Engineer: The target is a MarR family DNA-binding transcriptional regulator from Desulfobacula.

Target sequence: MAEKKLLGYMLGKLHRLHLAAVKEKIKPLDIQPGHLPFIATLLDHETPMIQDDIGSHVFIDKSVAARGIDSLEKKGFLNRSINPENRRQKLVELTNMSRNIKQKLFDSLNKASEELLSALSPEEQDRLMDLLDRMLHGALKR

Starting antibody Fv, each chain numbered sequentially: VH: QVQLQESGAEVMKPGASVKISCKATGYIFLLYAIEWVKQRPGHGLEWIGEIFIINGKTYYNEKFKGKATFTADTSSNTAYMQLSSLTSEDSAVYYCARRPLLSGYWGQGTTLTVSS VL: DIELTQSPATLSVTPGDSVSLSCRASQSVNDRLHWYQQKSHESPRLLIKYASELVSGIPSRFSGSGSGTDFTLSINSVETEDFGMYFCQQRVGITATFGGGTKLEIK

Backbone model:
């Protein structure tokens, strides 16, 4: 079995390169890169989500997610309200401002991803995504 | 290309249970919730609820609690809705959709007929 | 519980007519109201999202207006492919609700 410890090293390097590209591409949008998982999740799901579910959906600690969501609310990217079906829960949804920048944000993220993916053929990119999907399913099955 | 393929039409007797499937292709199944919608002639559309595939969490319209149960099988990229204790009021077309409904990715619909 | 009331239930028109369909919410949904078209034996098709945003690929003869509790879908110069059912849908929280629908039919 080849060098399993090298996977984490490769992922770390690829993540840092991707993050650097993302930071450059999103600079005009006034979004902290660490908050992108919350916005991206809400854009994919568009309807309100319970705040505690957002953190678990993106594998980020609940208290870290709460602070990121609070910061995004103060910047006008999302709104929070009390869930009338359970008053201990907060609903989180994107503002119209956030919805209006969706295409620009998506284009920026795609450009950042292309800096890494362009080294691969279309067939290799499809295979990579298949393998990553299998890894995610395997990890979550446990 | 995102596609949701539902199981075929069902004819059932009152009191039985049925399980409708929704097979997803063209996207990463784990990353999106699946929503379920009921349509009876003359009654319009009713949101039944949703399942978040990543953690199995479900939300039901209060009207359908105890009637509908959502599950998913990530190895086959398939979501399921079970309807229990069938009555004639359960005769309808049932759609699955990838959350959000606004994205426009709906299954073709499964017709359920409940008759004695 | 938010109820959506659509009126009229049926609207009979001749191709070329311009029409307006109404959706009234029992409480404010702000702009979280969306319009769908459904033709016989098809799944619903999104036309308008967030009260007034025309969906890409939908003909410009469709438009939406309103906010809060009163919403209107307008079709300027109805074409033969426009006949069918029209539903409004709100989702300010977890539960989505739909109106009862308006049937647009040929006179």
């Amino acid at each position: 079995m080849a060098e399993k410890k090298l996977l984490g090293y490769m992922l770390g390097k690829l993540h840092r390169l991707h993050l650097a590209a993302v930071k450059e591409k999103i600079k005009p949008l006034d979004i902290q890169p660490g908050h992108l998982p919350f916005i991206a999740t809400l854009l994919d799901h568009e309807t309100p989500m319970i705040q505690d579910d957002i953190g678990s959906h993106v594998f980020i600690d609940k208290s870290v997610a709460a602070r990121g969501i609070d910061s995004l609310e103060k910047k006008g990217f999302l709104n929070r309200s009390i869930n009338p079906e359970n008053r201990r829960q907060k609903l989180v949804e994107l503002t119209n401002m956030s919805r209006n920048i969706k295409q620009k944000l998506f284009d920026s993220l795609n450009k950042a991803s292309e800096e890494l993916l362009s080294a691969l053929s279309p067939e290799e990119q499809d295979r990579l995504m298949d393998l990553l999907d299998r890894m995610l399913h395997g990890a979550l099955k446990r | 290309q995102v596609q949701l393929q539902e199981s075929g039409a069902e004819v059932m007797k009152p009191g039985a249970s049925v399980k409708i499937s929704c097979k997803a292709t063209g996207y990463i199944f784990l990353l999106y919730a699946i929503e379920w919608v009921k349509q009876r002639p003359g009654h319009g559309l009713e949101w039944i609820g949703e399942i978040f595939i990543i953690n199995g969490k479900t939300y039901y319209n209060e009207k359908f609690k105890g009637k509908a149960t959502f599950t998913a099988d990530t190895s086959s990229n398939t979501a399921y809705m079970q309807l229990s204790s069938l009555t004639s009021e359960d005769s309808a077309v049932y759609y699955c959709a990838r959350r959000p409904l606004l994205s426009g990715y709906w299954g073709q619909g499964t017709t359920l007929t409940v008759s004695s | 519980d938010i109820e959506l009331t659509q009126s009229p239930a049926t609207l009979s028109v001749t191709p070329g007519d311009s029409v307006s369909l109404s959706c009234r919410a029992s409480q404010s949904v702000n702009d979280r109201l969306h319009w769908y078209q459904q033709k016989s034996h098809e799944s619903p098709r999104l036309l308008i999202k967030y009260a007034s945003e025309l969906v890409s690929g939908i003909p410009s003869r469709f438009s939406g207006s309103g906010s809060g509790t009163d919403f209107t879908l307008s079709i300027n110069s109805v074409e033969t492919e426009d006949f069918g059912m029209y539903f409004c849908q709100q989702r300010v929280g977890i539960t989505a609700t739909f109106g009862g629908g308006t049937k647009l039919e040929i006179k």

Analyst: All structures and outcomes here are computed predictions, unconfirmed by experiment.

Engineer: What happens with heavy-chain p.Ile54Phe/p.Arg99Gln and light-chain p.Arg32Leu?

Analyst: The candidate ranks far lower than the start, and cannot be placed reliably. Originally, heavy-chain Ile54 touches target Phe59, heavy-chain Arg99 hydrogen-bonds to target Thr47 and the Pro48 backbone, and light-chain Arg32 pairs with target Glu93. Any of the three mutations could be responsible.

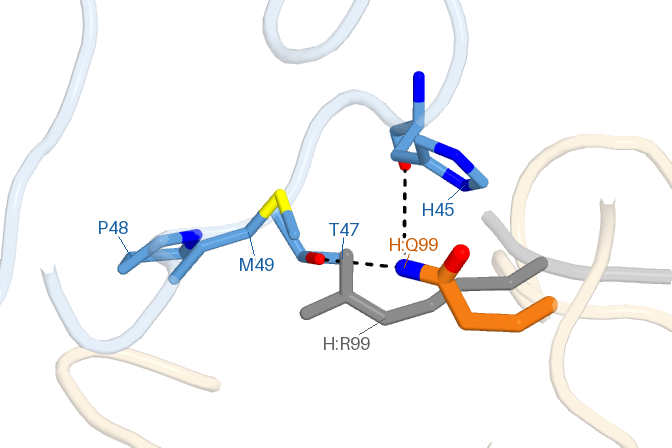
Heavy-chain p.Arg99Gln beside target His45, Thr47 and Pro48, with the old side chain gray, the new orange and target residues blue. Dashes in these pictures mark polar contacts in a single prediction; the description keeps to bonds found in a majority of the models.

Engineer: And heavy-chain p.Ile54Asn with light-chain p.Asp31Asn/p.Ile94Phe?

Analyst: This is expected to reduce affinity sharply, leaving no trustworthy pose. Heavy-chain position 54 turns polar beside target Phe59, light-chain Asp31's hydrogen bond to target Asn96 is put at risk, and a ring replaces light-chain Ile94 against target Ile50 and Leu91. Disturbed hydrophobic packing is one possible cause.

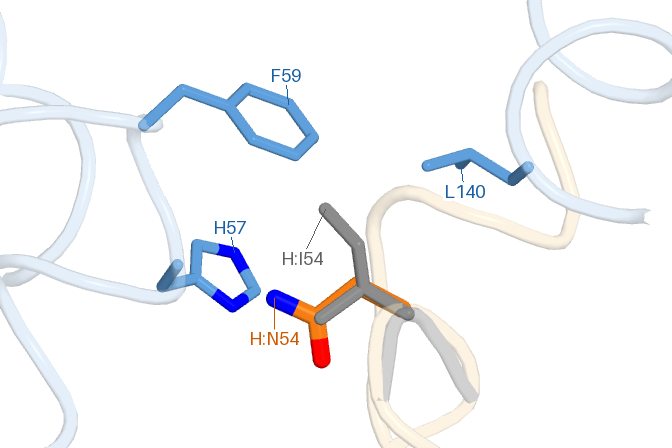
Heavy-chain p.Ile54Asn overlaid on the earlier pose, near target His57, Phe59 and Leu140.

Engineer: What about light-chain p.Tyr50Glu alone?

Analyst: It ranks much lower, with its placement uncertain. This CDR-L2 tyrosine lies against target Arg99. Glutamate could in principle pair with arginine, so the result suggests that the tyrosine's broad ring matters more than an opposite charge.

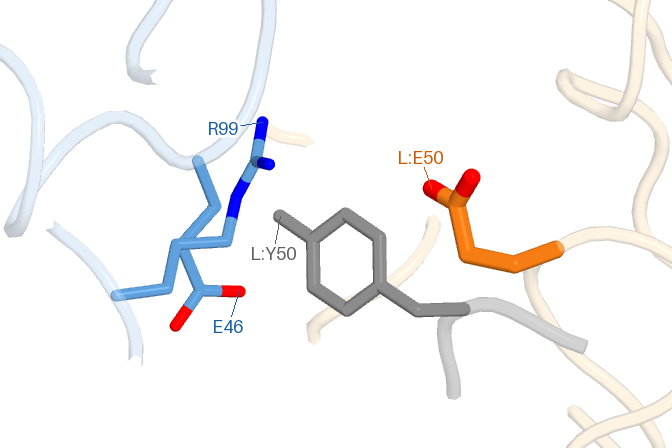
Light-chain p.Tyr50Glu near target Glu46 and Arg99.

Engineer: How about heavy-chain p.Ile54His/p.Tyr59Lys with light-chain p.Asp31Thr?

Analyst: It is expected to be a far weaker binder, without a dependable pose. Heavy-chain Tyr59 covers target Ile50 and hydrogen-bonds to Asp53, a double role lysine may struggle to fill. The partners of target Phe59 and Asn96 also change, so the cause is unresolved.

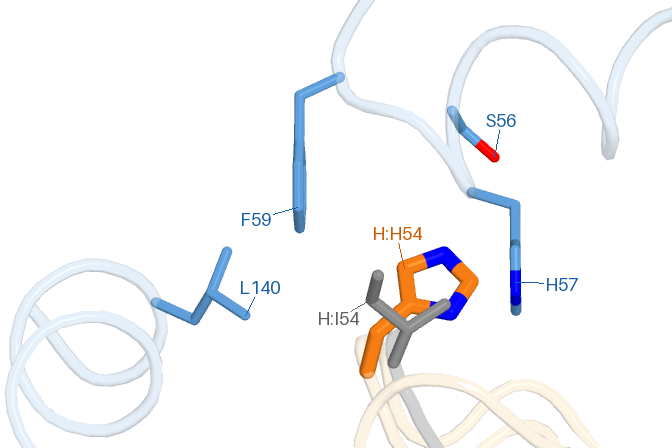
Heavy-chain p.Ile54His near target Ser56, His57 and Phe59.

Engineer: What does heavy-chain p.Leu30Thr/p.Ile54Val do?

Analyst: It ranks higher and becomes the running best. In CDR-H1, Thr30 meets target His137 where leucine met Leu140. In CDR-H2, Val54 keeps target Phe59 and adds His57. Shorter side chains may seat these loops more snugly, though neither mutation can take the credit separately.

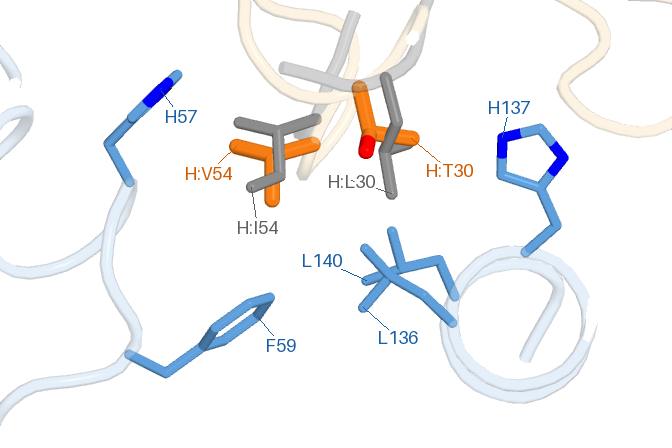
Heavy-chain p.Leu30Thr/p.Ile54Val among target His57, Phe59, His137 and Leu140.

Engineer: From there, heavy-chain p.Tyr32Glu with light-chain p.Tyr50Val/p.Ile94Val?

Analyst: Affinity is expected to fall steeply. Heavy-chain Glu32 puts negative charge beside target Asp44, where tyrosine packed. Light-chain Val50 loses both target Arg99 and a hydrogen bond to the Glu46 backbone, while light-chain Val94 keeps target Ile50 but not Leu91. Repulsion and thinner packing probably combine.

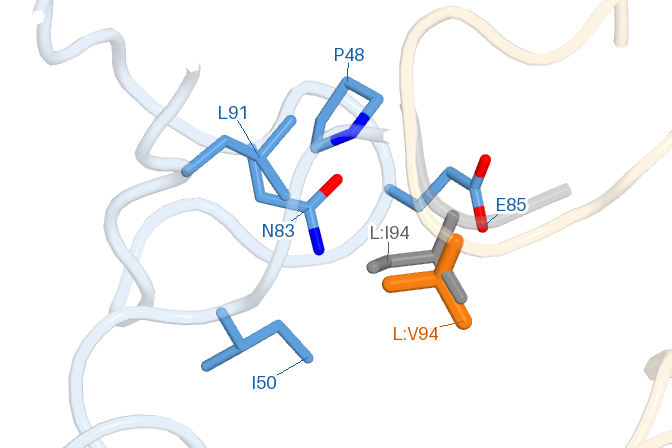
Light-chain p.Ile94Val near target Ile50 and Leu91.

Engineer: And heavy-chain p.Lys57Asn/p.Pro100Leu?

Analyst: The pair ranks far below the running best. Asn57 swaps a salt bridge with target Asp53 for a hydrogen bond, and Leu100 loses proline's contact with target His45. Neighbouring heavy-chain Arg99 trades its bonds to target Thr47 and Pro48 for the Asp44 backbone, so a shifted CDR-H3 may contribute.

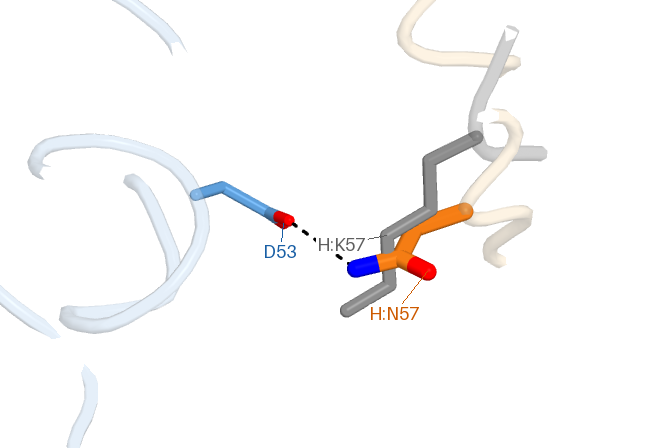
Heavy-chain p.Lys57Asn beside target Asp53.

Engineer: What comes of heavy-chain p.Leu101Ser?

Analyst: It is expected to enhance affinity, and is carried forward. Leucine had no consistent contact, and serine only grazes target His45 and Thr47. However, heavy-chain Glu50 and Phe52 now engage target His45, so removing bulk plausibly lets that histidine settle in. The gain comes despite losing the salt bridge between heavy-chain Lys57 and target Asp53.

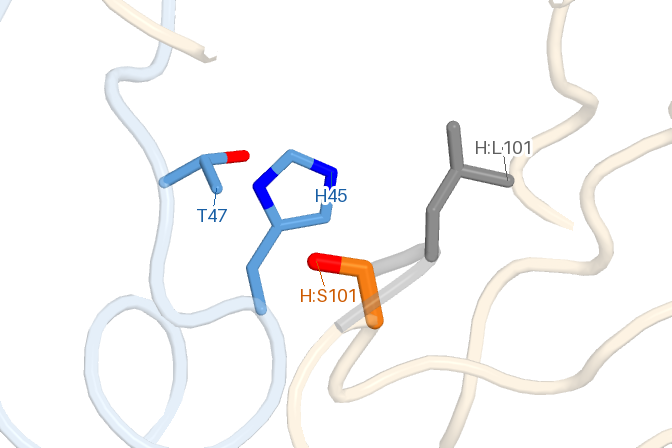
Heavy-chain p.Leu101Ser beside target His45 and Thr47.

Engineer: Next, heavy-chain p.Val54Tyr with light-chain p.Gly93Phe?

Analyst: That gives what is expected to be a much weaker binder. Heavy-chain Tyr54 leaves target Phe59 for Ser56, and heavy-chain Phe52 loses target His57. Light-chain Phe93 presses on target Pro84 and Leu91, where glycine made only glancing contacts. Either ring may be too large.

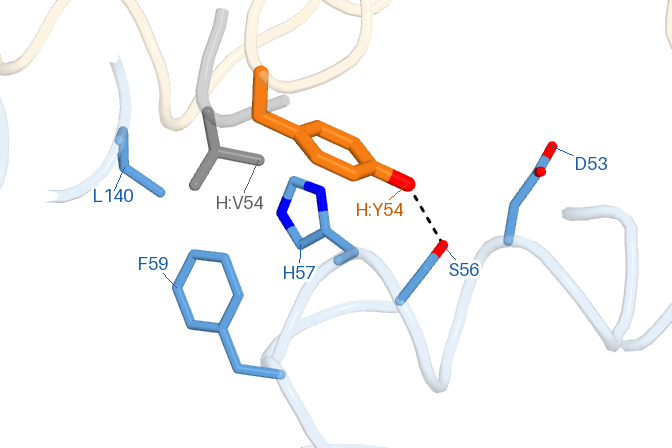
Heavy-chain p.Val54Tyr near target Ser56, His57 and Phe59.

Engineer: How does heavy-chain p.Tyr32Phe/p.Pro100Phe with light-chain p.Arg32Ser fare?

Analyst: It ranks lower. Heavy-chain Phe32 still rests on target Asp44, but Phe100 merely brushes it, whereas proline packed against both Asp44 and Glu46. Light-chain Ser32 gives up the salt bridge to target Glu93. Either loss could matter.

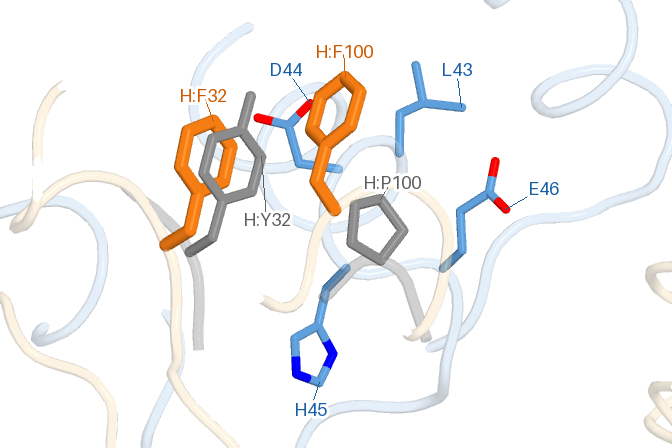
Heavy-chain p.Tyr32Phe/p.Pro100Phe near target Asp44, His45 and Glu46.

Engineer: And heavy-chain p.Leu31Phe/p.Arg99Met with light-chain p.Gly93Pro?

Analyst: A large drop in affinity is expected. Heavy-chain Phe31 gains a backbone hydrogen bond to target His57, but Met99 keeps only packing on target His45, losing arginine's hydrogen bonds there and to Thr47. Light-chain Pro93 contacts target Glu85, while light-chain Thr95 loses its backbone bond to it. Lost polar contacts may explain this.

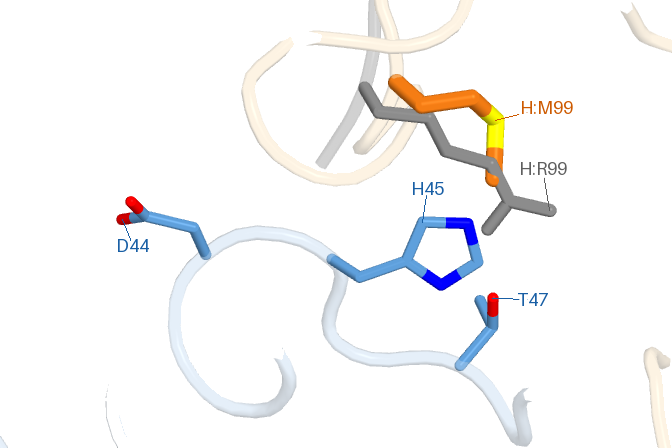
Heavy-chain p.Arg99Met near target Asp44, His45 and Thr47.

Engineer: What about heavy-chain p.Ala33Gly with light-chain p.Thr95Asn?

Analyst: The candidate ranks much lower. Heavy-chain Gly33 loses alanine's faint touch on target His45, and heavy-chain Glu50 stops hydrogen-bonding to that histidine. Light-chain Asn95 retains a side-chain bond to target Glu85 but not the backbone one. Both sites appear to loosen.

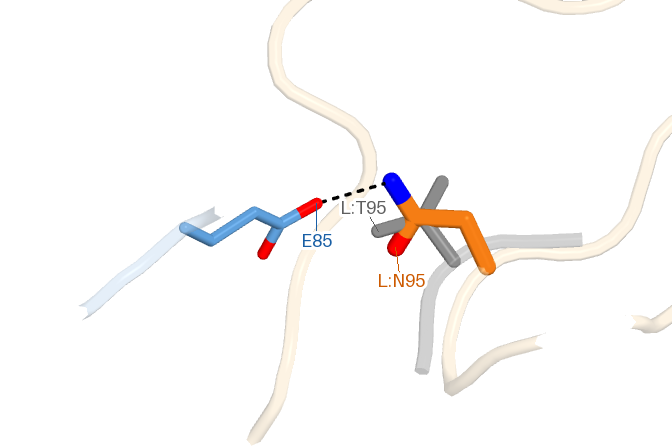
Light-chain p.Thr95Asn beside target Glu85.

Engineer: What if heavy-chain p.Tyr32Phe stands alone?

Analyst: It ranks about level, and the running best stays. Either ring lies against target Asp44, so the hydroxyl seems dispensable.

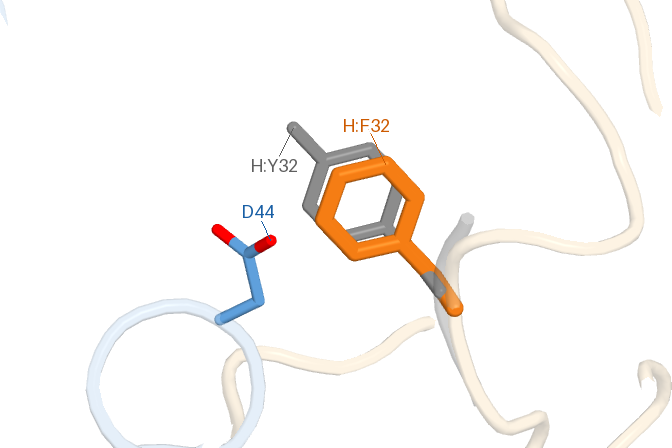
Heavy-chain p.Tyr32Phe beside target Asp44.

Engineer: And heavy-chain p.Pro100Lys?

Analyst: Expected affinity is essentially unchanged, so proline stays. Lysine gives up the packing on target Asp44 and Glu46 and forms no salt bridge, although light-chain Asp31 gains one with target Arg99. The Phe100 candidate shifted similarly, which points toward light-chain p.Arg32Ser as its liability without proving it.

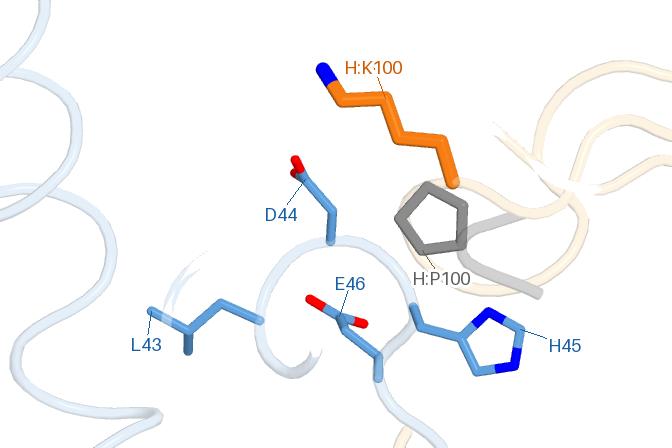
Heavy-chain p.Pro100Lys near target Asp44, His45 and Glu46.

Engineer: How about heavy-chain p.Tyr32Pro with light-chain p.Arg32Ala/p.Tyr50His?

Analyst: It is expected to be a weaker binder. Heavy-chain Pro32 scarcely reaches target Asp44, and light-chain Ala32 cannot pair with target Glu93. Light-chain His50 keeps a ring on target Arg99 but loses the bond to the Glu46 backbone. These losses may add up.

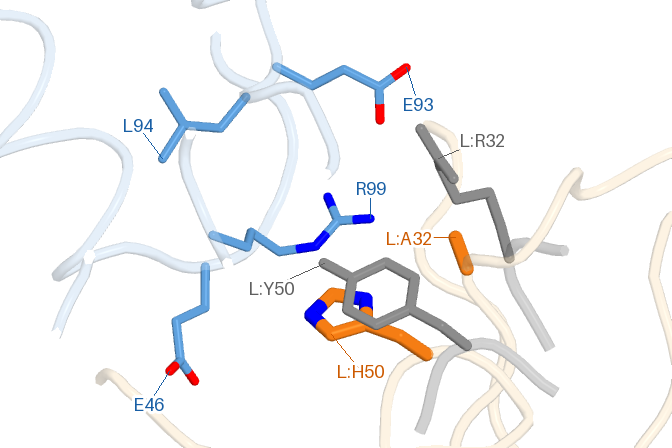
Light-chain p.Arg32Ala/p.Tyr50His near target Glu46, Glu93 and Arg99.

Engineer: What happens with heavy-chain p.Ile28His/p.Leu31Phe/p.Arg99Thr?

Analyst: This ranks higher and takes over as the running best. His28 keeps target Met129 but drops Asp133, and Phe31, like leucine, has no lasting contact. Thr99 still packs on target His45, exchanging arginine's hydrogen bonds for one to the Asp44 backbone. Heavy-chain Ser101 also gains a backbone-to-backbone bond with target His45. A compact polar residue may let CDR-H3 approach closer, though no mutation is isolated.

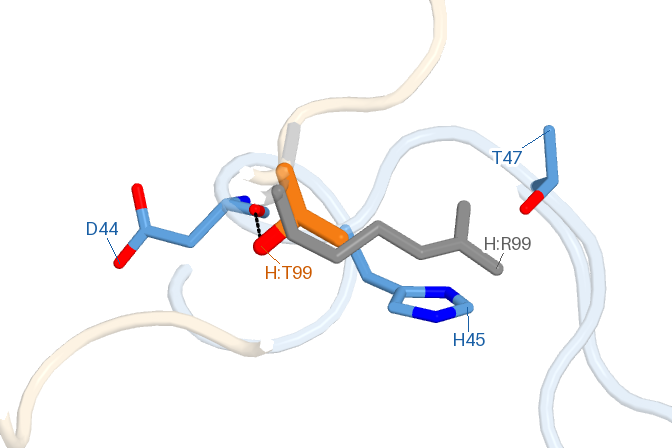
Heavy-chain p.Arg99Thr near target Asp44, His45 and Thr47.

Engineer: And heavy-chain p.Phe52Tyr with light-chain p.Asn30Asp?

Analyst: The pair is expected to reduce affinity. Heavy-chain Tyr52 keeps target His45 and Met49 but moves from His57 to Asp53, and heavy-chain Asn55 loses its bonds to target Ser56 and His57. Light-chain position 30 has no stable contact either way, so the added hydroxyl is the likelier cause.

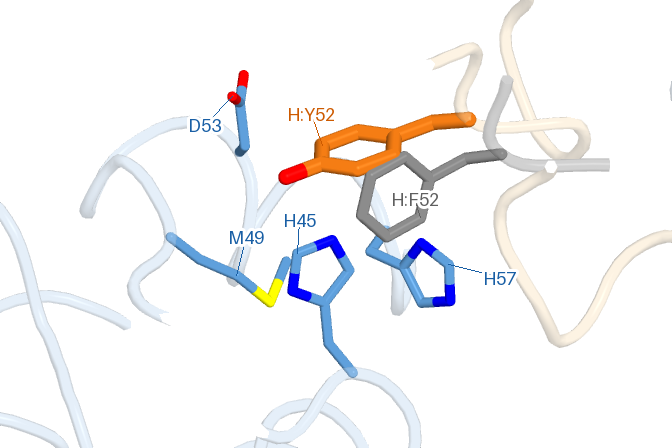
Heavy-chain p.Phe52Tyr among target His45, Met49, Asp53 and His57.

Engineer: Which design is best overall?

Analyst: The one carrying heavy-chain p.Ile28His/p.Leu30Thr/p.Leu31Phe/p.Ile54Val/p.Arg99Thr/p.Leu101Ser, with the light chain unchanged. It ranks far higher than the start, with a confidently predicted interface.

Its sequence: VH: QVQLQESGAEVMKPGASVKISCKATGYHFTFYAIEWVKQRPGHGLEWIGEIFIVNGKTYYNEKFKGKATFTADTSSNTAYMQLSSLTSEDSAVYYCARTPSLSGYWGQGTTLTVSS VL: DIELTQSPATLSVTPGDSVSLSCRASQSVNDRLHWYQQKSHESPRLLIKYASELVSGIPSRFSGSGSGTDFTLSINSVETEDFGMYFCQQRVGITATFGGGTKLEIK

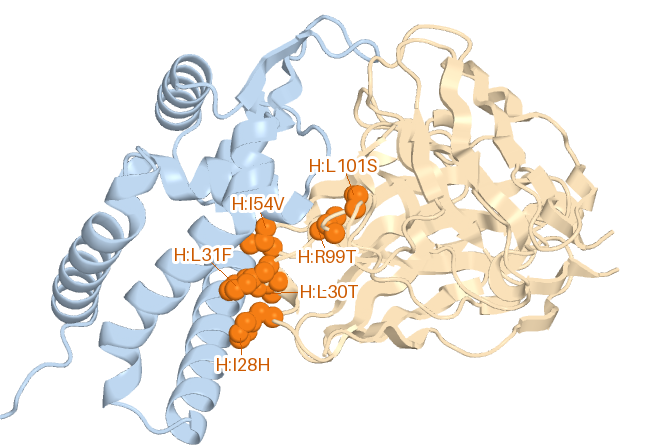
The final complex, target pale blue and binder pale orange, with side chains that differ from the start as orange spheres.

Engineer: What does this target want from a binder?

Analyst: The predictions favor a close fit around target Asp44 to Thr47. Small polar residues at heavy-chain 99 and 101 bond to that backbone, heavy-chain Glu50 and Phe52 hold His45, and either ring tried at heavy-chain 32 covers Asp44. Compact heavy-chain Val54 suits target His57 and Phe59, while heavy-chain Tyr59 and light-chain Ile94 cover target Ile50.

They also favor keeping light-chain Tyr50 against target Arg99, light-chain Arg32 paired with target Glu93, and light-chain Thr95 bonded to target Glu85. Avoid glutamate at light-chain 50 and leucine at heavy-chain 101. More tentatively, since these mutations come in groups, avoid rings at heavy-chain 54, an acid at heavy-chain 32, a hydroxyl at heavy-chain 52 and replacing light-chain Gly93.